Side-chain preferences of a minibinder against a DUF721 domain-containing protein

The target is a DUF721 domain-containing protein from an Acidobacteriota bacterium, and the sequence used here may represent one domain of it. The binding site is largely helical and is formed mainly by the N-terminal part of the chain.

Target sequence: MESISRIVFRMYRGTDRHGPWLVACLEGAWPKLLGEKIAAVCAPVDWRDRTLAIEIRDDAWTDTLQSMRGELLERIRRATGDEVLRLRFQPRAPSSR

The starting design is a minibinder of 74 residues with three helices: SSEAEKELEKLLKKLKKLLKAFDEGEGEDEERTRRVMRAIMAIIAEYEESEDPEEAIRILRRVIREIERALARR

Backbone model:
């Protein structure tokens, strides 16, 4: 039997809702998937073409998050059944730029 | 067992139906959707570490109850 998480992640596969839904599911799973510390300093914000954009919420963690990229990707890949194959870190959007 | 697996399939179909109803009923209330999704995804994570079909059934019933509660609170 396919995992419950993967079934939920794939509910809207093939529709325009798939990306936004996958982000919502990942937001929900974020602490359990990555741990409380990592989940407090970044967030999933967009999905396109199996690439998940992750916003860095604490700039001091930028180098650490990037050094963990492979470990984070493997956890997210596994959880989503390969609906996410790549991660793209991005800075928090500035209020005046 | 085969009976437990049949019950799991039935509960999974019910889960998908309820989640679609929840998602459609929220409209664009992303904050409420986020809170409910956090609660149910945390429960589901317990199942991912279990090979016991009876435990999976219990987890699915908990998740379904949470979604039904969320639908009733509207």
């Amino acid at each position: 039997m396919e995992s419950i998480s993967r079934i939920v992640f794939r509910m809207y596969r093939g529709t325009d809702r798939h990306g936004p839904w996958l982000v919502a599911c990942l937001e929900g799973a974020w602490p359990k998937l990555l741990g409380e510390k990592i989940a407090a300093v970044c967030a999933p914000v967009d999905w396109r073409d199996r690439t998940l954009a992750i916003e860095i919420r604490d700039d001091a963690w930028t180098d650490t998050l990037q050094s963990m990229r492979g470990e984070l990707l493997e956890r997210i890949r596994r959880a989503t059944g390969d609906e996410v194959l790549r991660l793209r870190f991005q800075p928090r959007a500035p209020s005046s730029r | 067992s085969s009976e437990a697996e049949k019950e799991l399939e039935k509960l999974l179909k019910k889960l998908k139906k309820l989640l679609k109803a929840f998602d459609e009923g929220e409209g664009e209330d992303e904050e409420r959707t986020r809170r409910v999704m956090r609660a149910i995804m945390a429960i589901i994570a317990e199942y991912e570490e279990s090979e016991d079909p009876e435990e999976a059934i219990r987890i699915l019933r908990r998740v379904i109850r949470e979604i039904e509660r969320a639908l009733a609170r509207r």

All structures and outcomes described here are computational predictions, and none has been confirmed by experiment. Each variant is made from the best design so far, called the current lead, and is compared with it. Substitutions are always in the binder.

The first variant carries Arg38→Phe in helix 2, where the arginine lies against Gly28 of the target. It ranks far worse than the starting design. The phenylalanine still covers Gly28 and also reaches the target's Pro31, so the added contact brings no net benefit. A rigid ring may suit this patch less well than a flexible, charged side chain, particularly with the target's acidic Glu27 nearby.

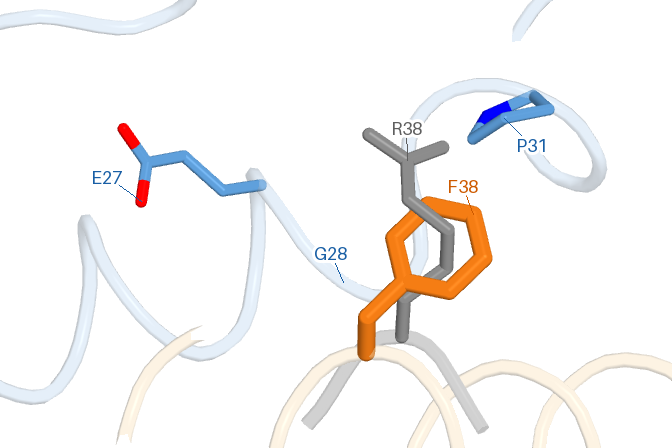
Arg38→Phe beside the target's Glu27, Gly28 and Pro31, with the old side chain in gray, the new one in orange and target residues in blue. Only one of the repeated predictions is pictured each time, with dashes for its possible hydrogen bonds; some don't hold up in repeat predictions, and the text doesn't count them.

Further along helix 2, Tyr47→Trp replaces a ring that rests on the target's Met1 and Ile4. The modelled interface deteriorates sharply, and the binder can no longer be placed with confidence. The larger indole may not fit against the target's N-terminus, although there is no reliable structure in which to check this.

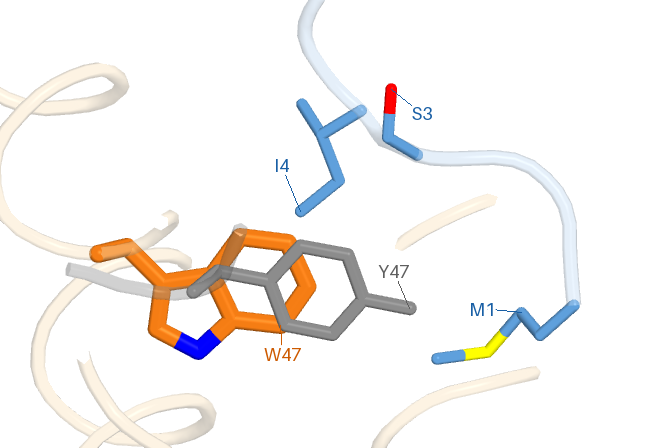
Tyr47→Trp with Met1, Ser3 and Ile4 of the target.

The next variant combines Asp23→Tyr in helix 1 with Met41→Thr in helix 2. Asp23 packs against the target's Tyr12 and Trp21, forms a hydrogen bond with Tyr12 and makes a salt bridge with Arg17, while Met41 lies over the target's Phe9, Gly28 and Ala29. The pair is predicted to impair binding severely, and no dependable binding mode emerges. Removing the charge at one position and shortening the nonpolar side chain at the other could each be harmful, but their effects cannot be separated here.

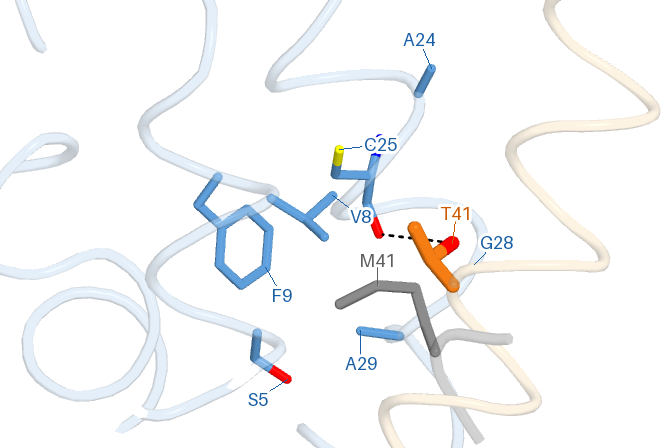
Met41→Thr among target residues including Val8, Phe9, Cys25, Gly28 and Ala29.

Arg32→Glu reverses the charge of a helix 2 residue that has no persistent contact with the target. This variant ranks better and becomes the current lead. The glutamate makes no steady contact either, so the interface offers no direct explanation. One possibility is that a negative charge near the start of the helix favors its folding and eases repulsion among the binder's arginines.

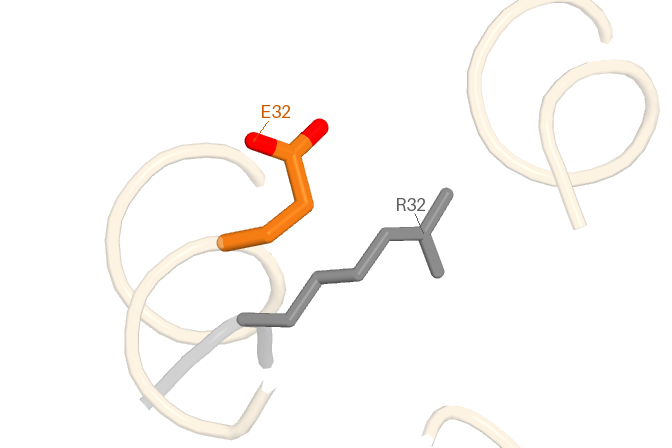
Arg32→Glu, with no target residue close enough to be drawn.

In the same helix, Met37→Ile alters a side chain that packs against the target's Trp21 and Cys25. The ranking is essentially unchanged, and the methionine stays. Isoleucine keeps both partners and adds the target's Ala24. Elsewhere, the binder's Arg38 gains a salt bridge with the target's Glu27 and its Ala45 meets Ala29, while its Lys20 and Met41 lose touch with Met11 and Ala29, respectively. Position 37 appears to accept either nonpolar shape.

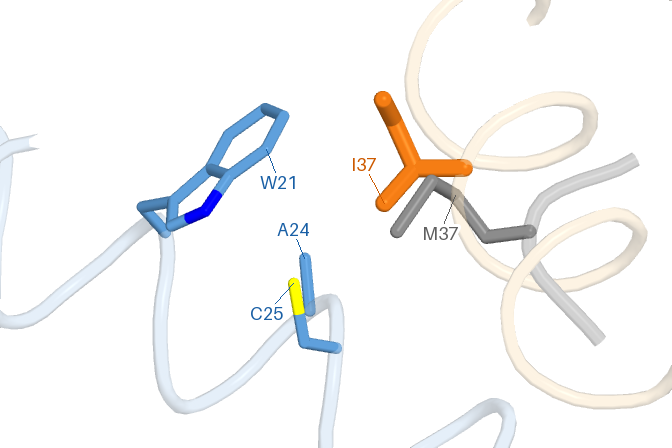
Met37→Ile against Trp21, Ala24 and Cys25 of the target.

Ala45→Val enlarges a small helix 2 residue that touches the target's Lys32. The result ranks far below the current lead and is set aside. Valine keeps Lys32 and adds the target's Ala29, but in helix 1 the binder's Lys20 loses contact with the target's Met11. This distant loss suggests that, in this sequence, the branched side chain slightly changes how the binder sits.

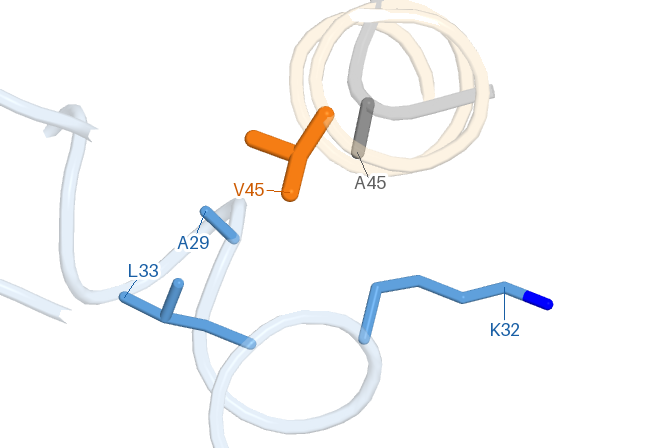
Ala45→Val near the target's Ala29, Lys32 and Leu33.

In helix 3, Glu66→Ile exchanges a charged residue with no regular target partner for a hydrophobic one. The substitution is predicted to improve binding and is carried forward with Glu32. Ile66 also stays clear of the target, so the contacts do not account for the gain. An effect on the packing of the binder's own helices is conceivable.

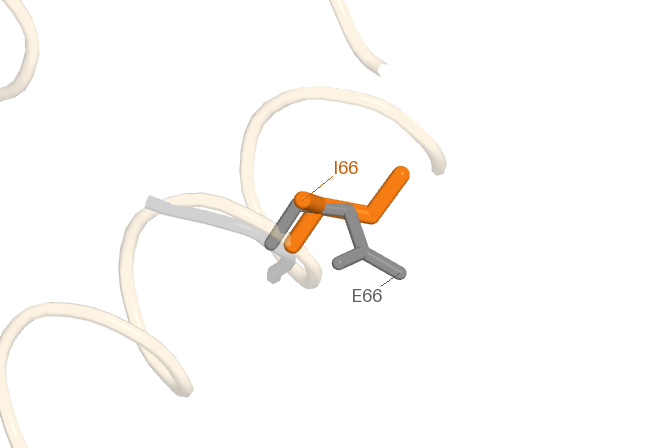
Glu66→Ile, with no target residue near enough to appear.

Ala45→Val is then made in this new lead, where the alanine still rests on the target's Lys32. Once more the modelled interface deteriorates markedly. Valine again touches the target's Ala29 and Lys32, but the binder's Lys16 parts from the target's Met11, its Arg38 leaves Pro31, and its Glu46 loses a salt bridge with Lys32. As before, a local gain comes with losses elsewhere, consistent with a small shift of the binder in this background.

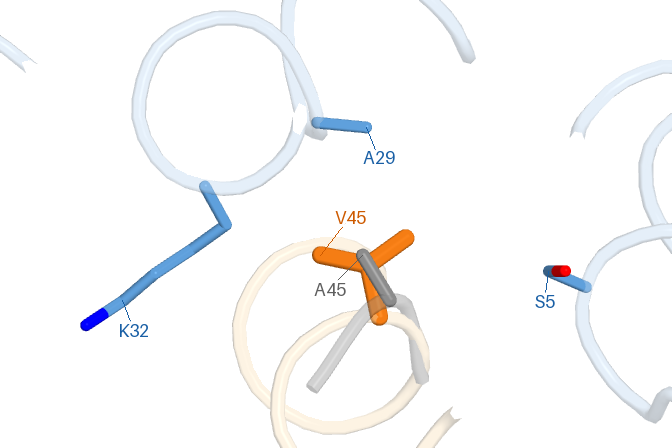
Ala45→Val with Ser5, Ala29 and Lys32 of the target.

Met41→Leu changes a helix 2 residue that, in the current lead, nestles among the target's Val8, Phe9, Cys25, Gly28 and Ala29. The variant ranks far worse, and its position on the target becomes uncertain. Leucine is similar in size and also hydrophobic, so shape is the likely cause. The unbranched, flexible methionine can probably enter a space that a branched side chain cannot, which would also fit the earlier variant containing Thr41.

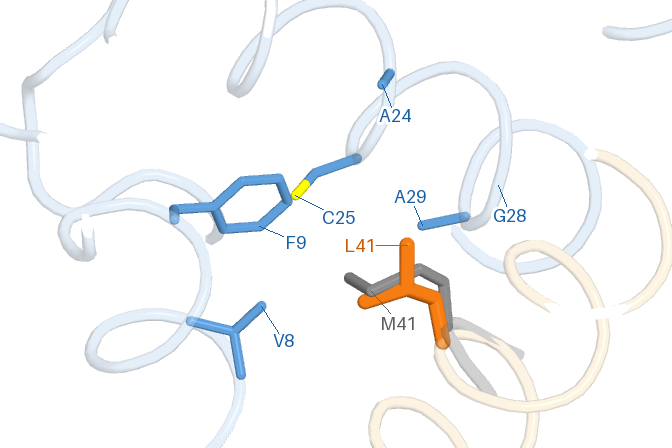
Met41→Leu surrounded by the target's Val8, Phe9, Ala24, Cys25, Gly28 and Ala29.

Ala56→Phe places a large ring in helix 3, where the alanine only grazes the target's Met1 and Ile4. A large loss of binding is predicted. The phenylalanine packs against Ile4, and the binder's Glu48 gains a hydrogen bond to the target's Ser5. However, the binder's Lys16, Leu19 and Arg38 lose their respective contacts with the target's Met11, Trp21 and Pro31. Bulk at this end of the interface may lever the rest out of place.

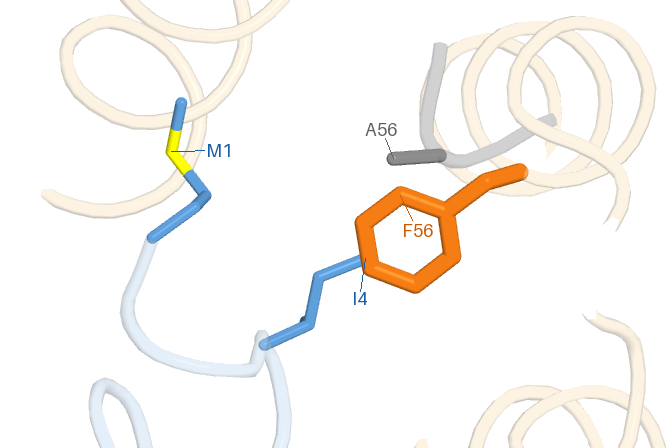
Ala56→Phe next to Met1 and Ile4 of the target.

Leu19→Trp and Asp23→Val are introduced together in helix 1. Leu19 contacts the target's Val8, Met11 and Trp21, and Asp23 holds its polar links to the target's Tyr12 and Arg17. The combination ranks far worse. Trp19 keeps Val8 and Met11 but loses Trp21, while Val23 packs against Tyr12 and Trp21 without the hydrogen bond or salt bridge. In helix 2, Ala45 gains the target's Ala29 as Met41 loses it, and Arg38 leaves the target's Pro31. Both crowding and lost polar bonds may contribute.

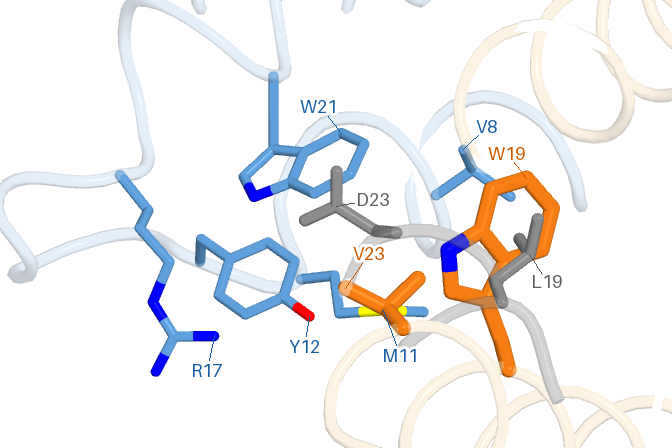
Leu19→Trp and Asp23→Val facing the target's Val8, Met11, Tyr12, Arg17 and Trp21.

Asp23→Val alone isolates the change at the residue that engages the target's Tyr12, Arg17 and Trp21. This variant ranks worse, though by less than the double substitution. Valine preserves the packing against both aromatic rings, a backbone hydrogen bond forms with Arg17, and the binder's Glu24 takes over the hydrogen bond to Tyr12. The salt bridge is not replaced, which suggests that the charge of Asp23 matters. The steeper fall of the preceding variant points to an additional cost of Trp19, at least alongside Val23.

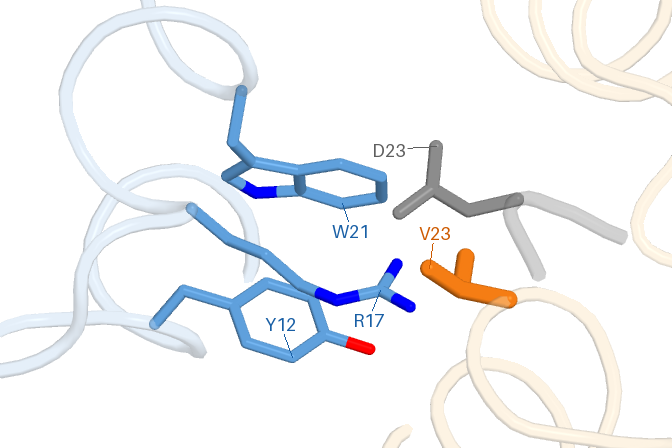
Asp23→Val with Tyr12, Arg17 and Trp21 of the target.

Another helix 1 variant pairs Phe22→Leu with Asp23→Ala. Phe22 has no lasting contact with the target, whereas Asp23 again has Tyr12, Arg17 and Trp21 as its target partners. The modelled interface deteriorates greatly. Leu22 remains out of contact, Ala23 merely brushes Trp21, and the binder's Lys16 separates from the target's Ile7. Alanine gives up most of the packing as well as the polar bonds, which could explain a larger loss than with valine, but an effect of Leu22 within the binder cannot be excluded.

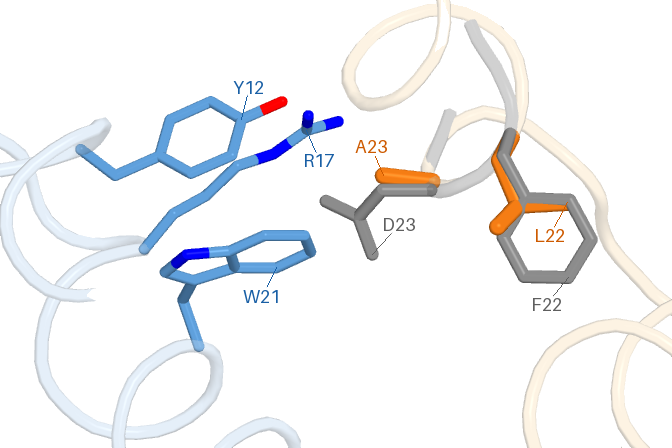
Phe22→Leu and Asp23→Ala near the target's Tyr12, Arg17 and Trp21.

Ile44→Thr makes a smaller, more polar residue of a helix 2 side chain that lies against the target's Ile4 and Ser5. This is predicted to impair binding heavily, leaving no trustworthy arrangement of the complex. Threonine retains the branching of isoleucine, so the likely problem is the loss of nonpolar surface against Ile4, perhaps together with burial of a hydroxyl group.

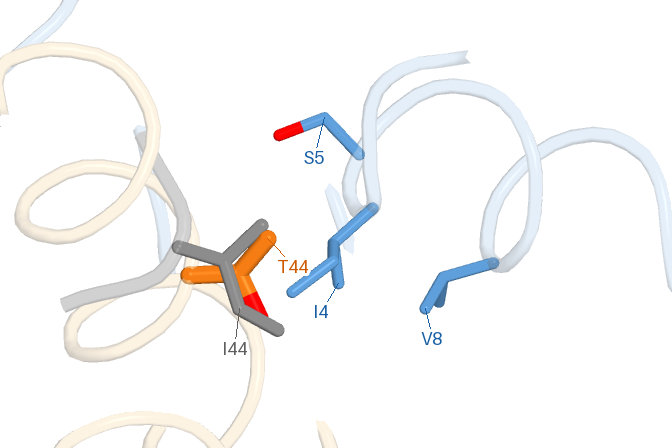
Ile44→Thr beside Ile4, Ser5 and Val8 of the target.

Glu49→Gln removes the charge from a residue in the loop after helix 2 that has no steady target contact in the current lead. The variant ranks about level with the lead and is not kept. Gln49 lightly touches the target's Arg78, and the binder's Met37 picks up the target's Ala24. The charge at position 49 seems to matter little in this background.

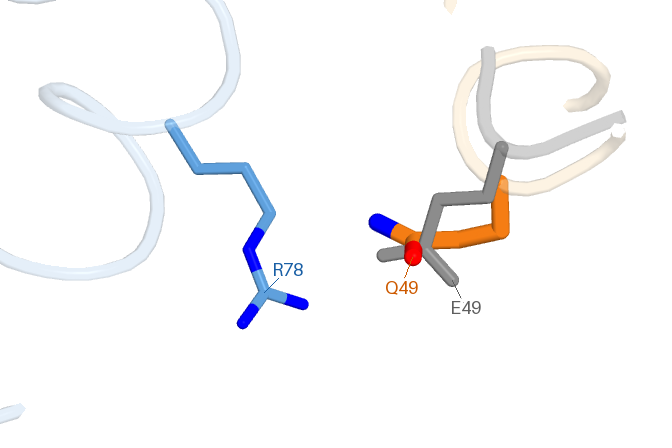
Glu49→Gln near the target's Arg78.

Leu8→Ile in helix 1 is next combined with Ala45→Val in helix 2. Leu8 packs against the target's Met1, and Ala45 against its Lys32. The modelled interface improves, and both substitutions enter the current lead. Ile8 keeps the contact with Met1, while Val45 now reaches the target's Leu33 as well as Ala29 and Lys32. Since Val45 alone ranks far worse in the same background, its effect evidently depends on context. Ile8 may let the binder settle so that the valine fits, but Leu8→Ile is not tested alone, and the gain belongs to the pair.

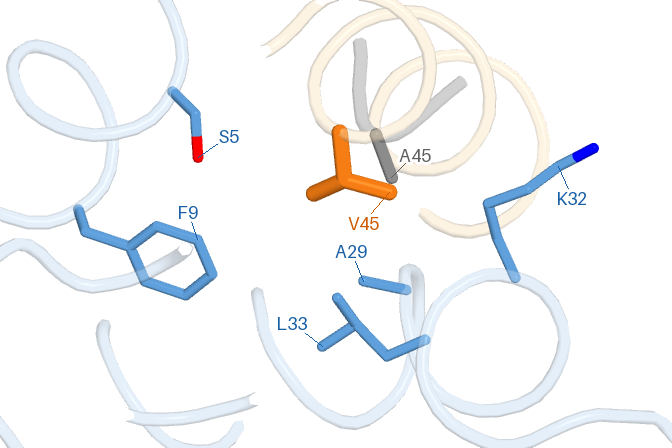
Ala45→Val among target residues including Ala29, Lys32 and Leu33.

Glu9→Arg reverses the charge at a helix 1 position with no consistent target partner. Predicted binding is about the same, and the glutamate is retained. Arg9 also forms no steady contact, as would be expected for a position with little role in the interface.

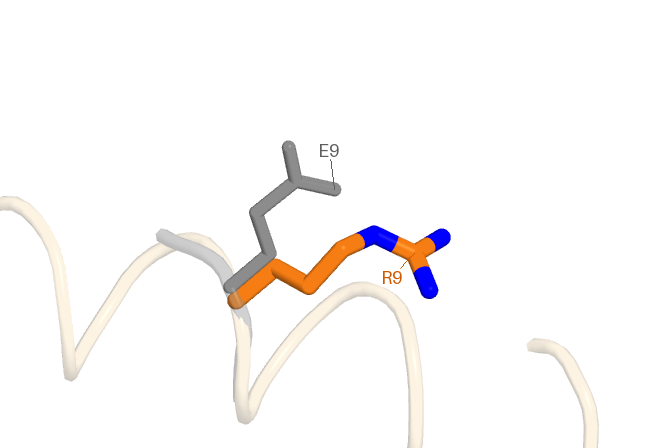
Glu9→Arg, with no target residue close enough to be shown.

The best design overall carries Leu8→Ile, Arg32→Glu, Ala45→Val and Glu66→Ile. It ranks far better than the starting design, and its interface is predicted with confidence.

Final sequence: SSEAEKEIEKLLKKLKKLLKAFDEGEGEDEEETRRVMRAIMAIIVEYEESEDPEEAIRILRRVIRIIERALARR

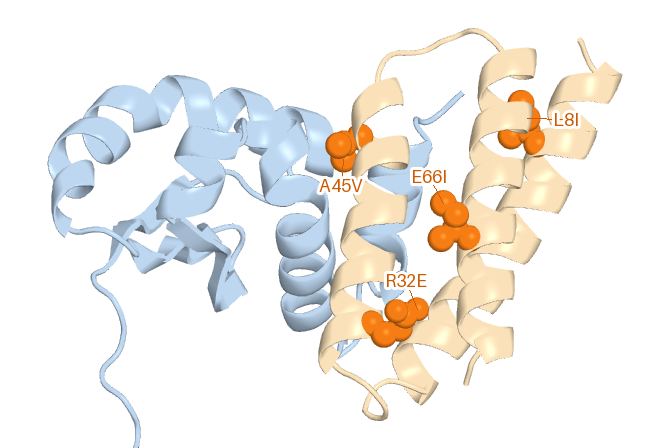
The whole final complex, with the target in pale blue, the binder in pale orange and the side chains that differ from the start as orange spheres.

Against this target, the predictions favor a closely fitted hydrophobic center with charged residues at its edges. The center calls for an unbranched methionine at binder position 41, among the target's Val8, Phe9, Cys25, Gly28 and Ala29, and a nonpolar isoleucine at 44, against the target's Ile4 and Ser5. Leucine suits position 19, facing the target's Val8, Met11 and Trp21, and either methionine or isoleucine serves at 37, facing Trp21 and Cys25. Valine at 45 is favored only in combination with Ile8.

At the edges, the predictions favor aspartate at binder position 23, bonded to the target's Tyr12 and Arg17, and arginine over phenylalanine at 38. The final model also pairs the binder's Glu46 with the target's Lys32, and its Glu48 and Glu49 with Arg78, although the importance of these salt bridges is not established. Away from the interface, Glu32 and Ile66 are preferred for reasons the contacts do not reveal. The changes to avoid are bulkier aromatic side chains at 19, 38, 47 and 56, branching at 41, a smaller polar residue at 44 and loss of the acidic group at 23.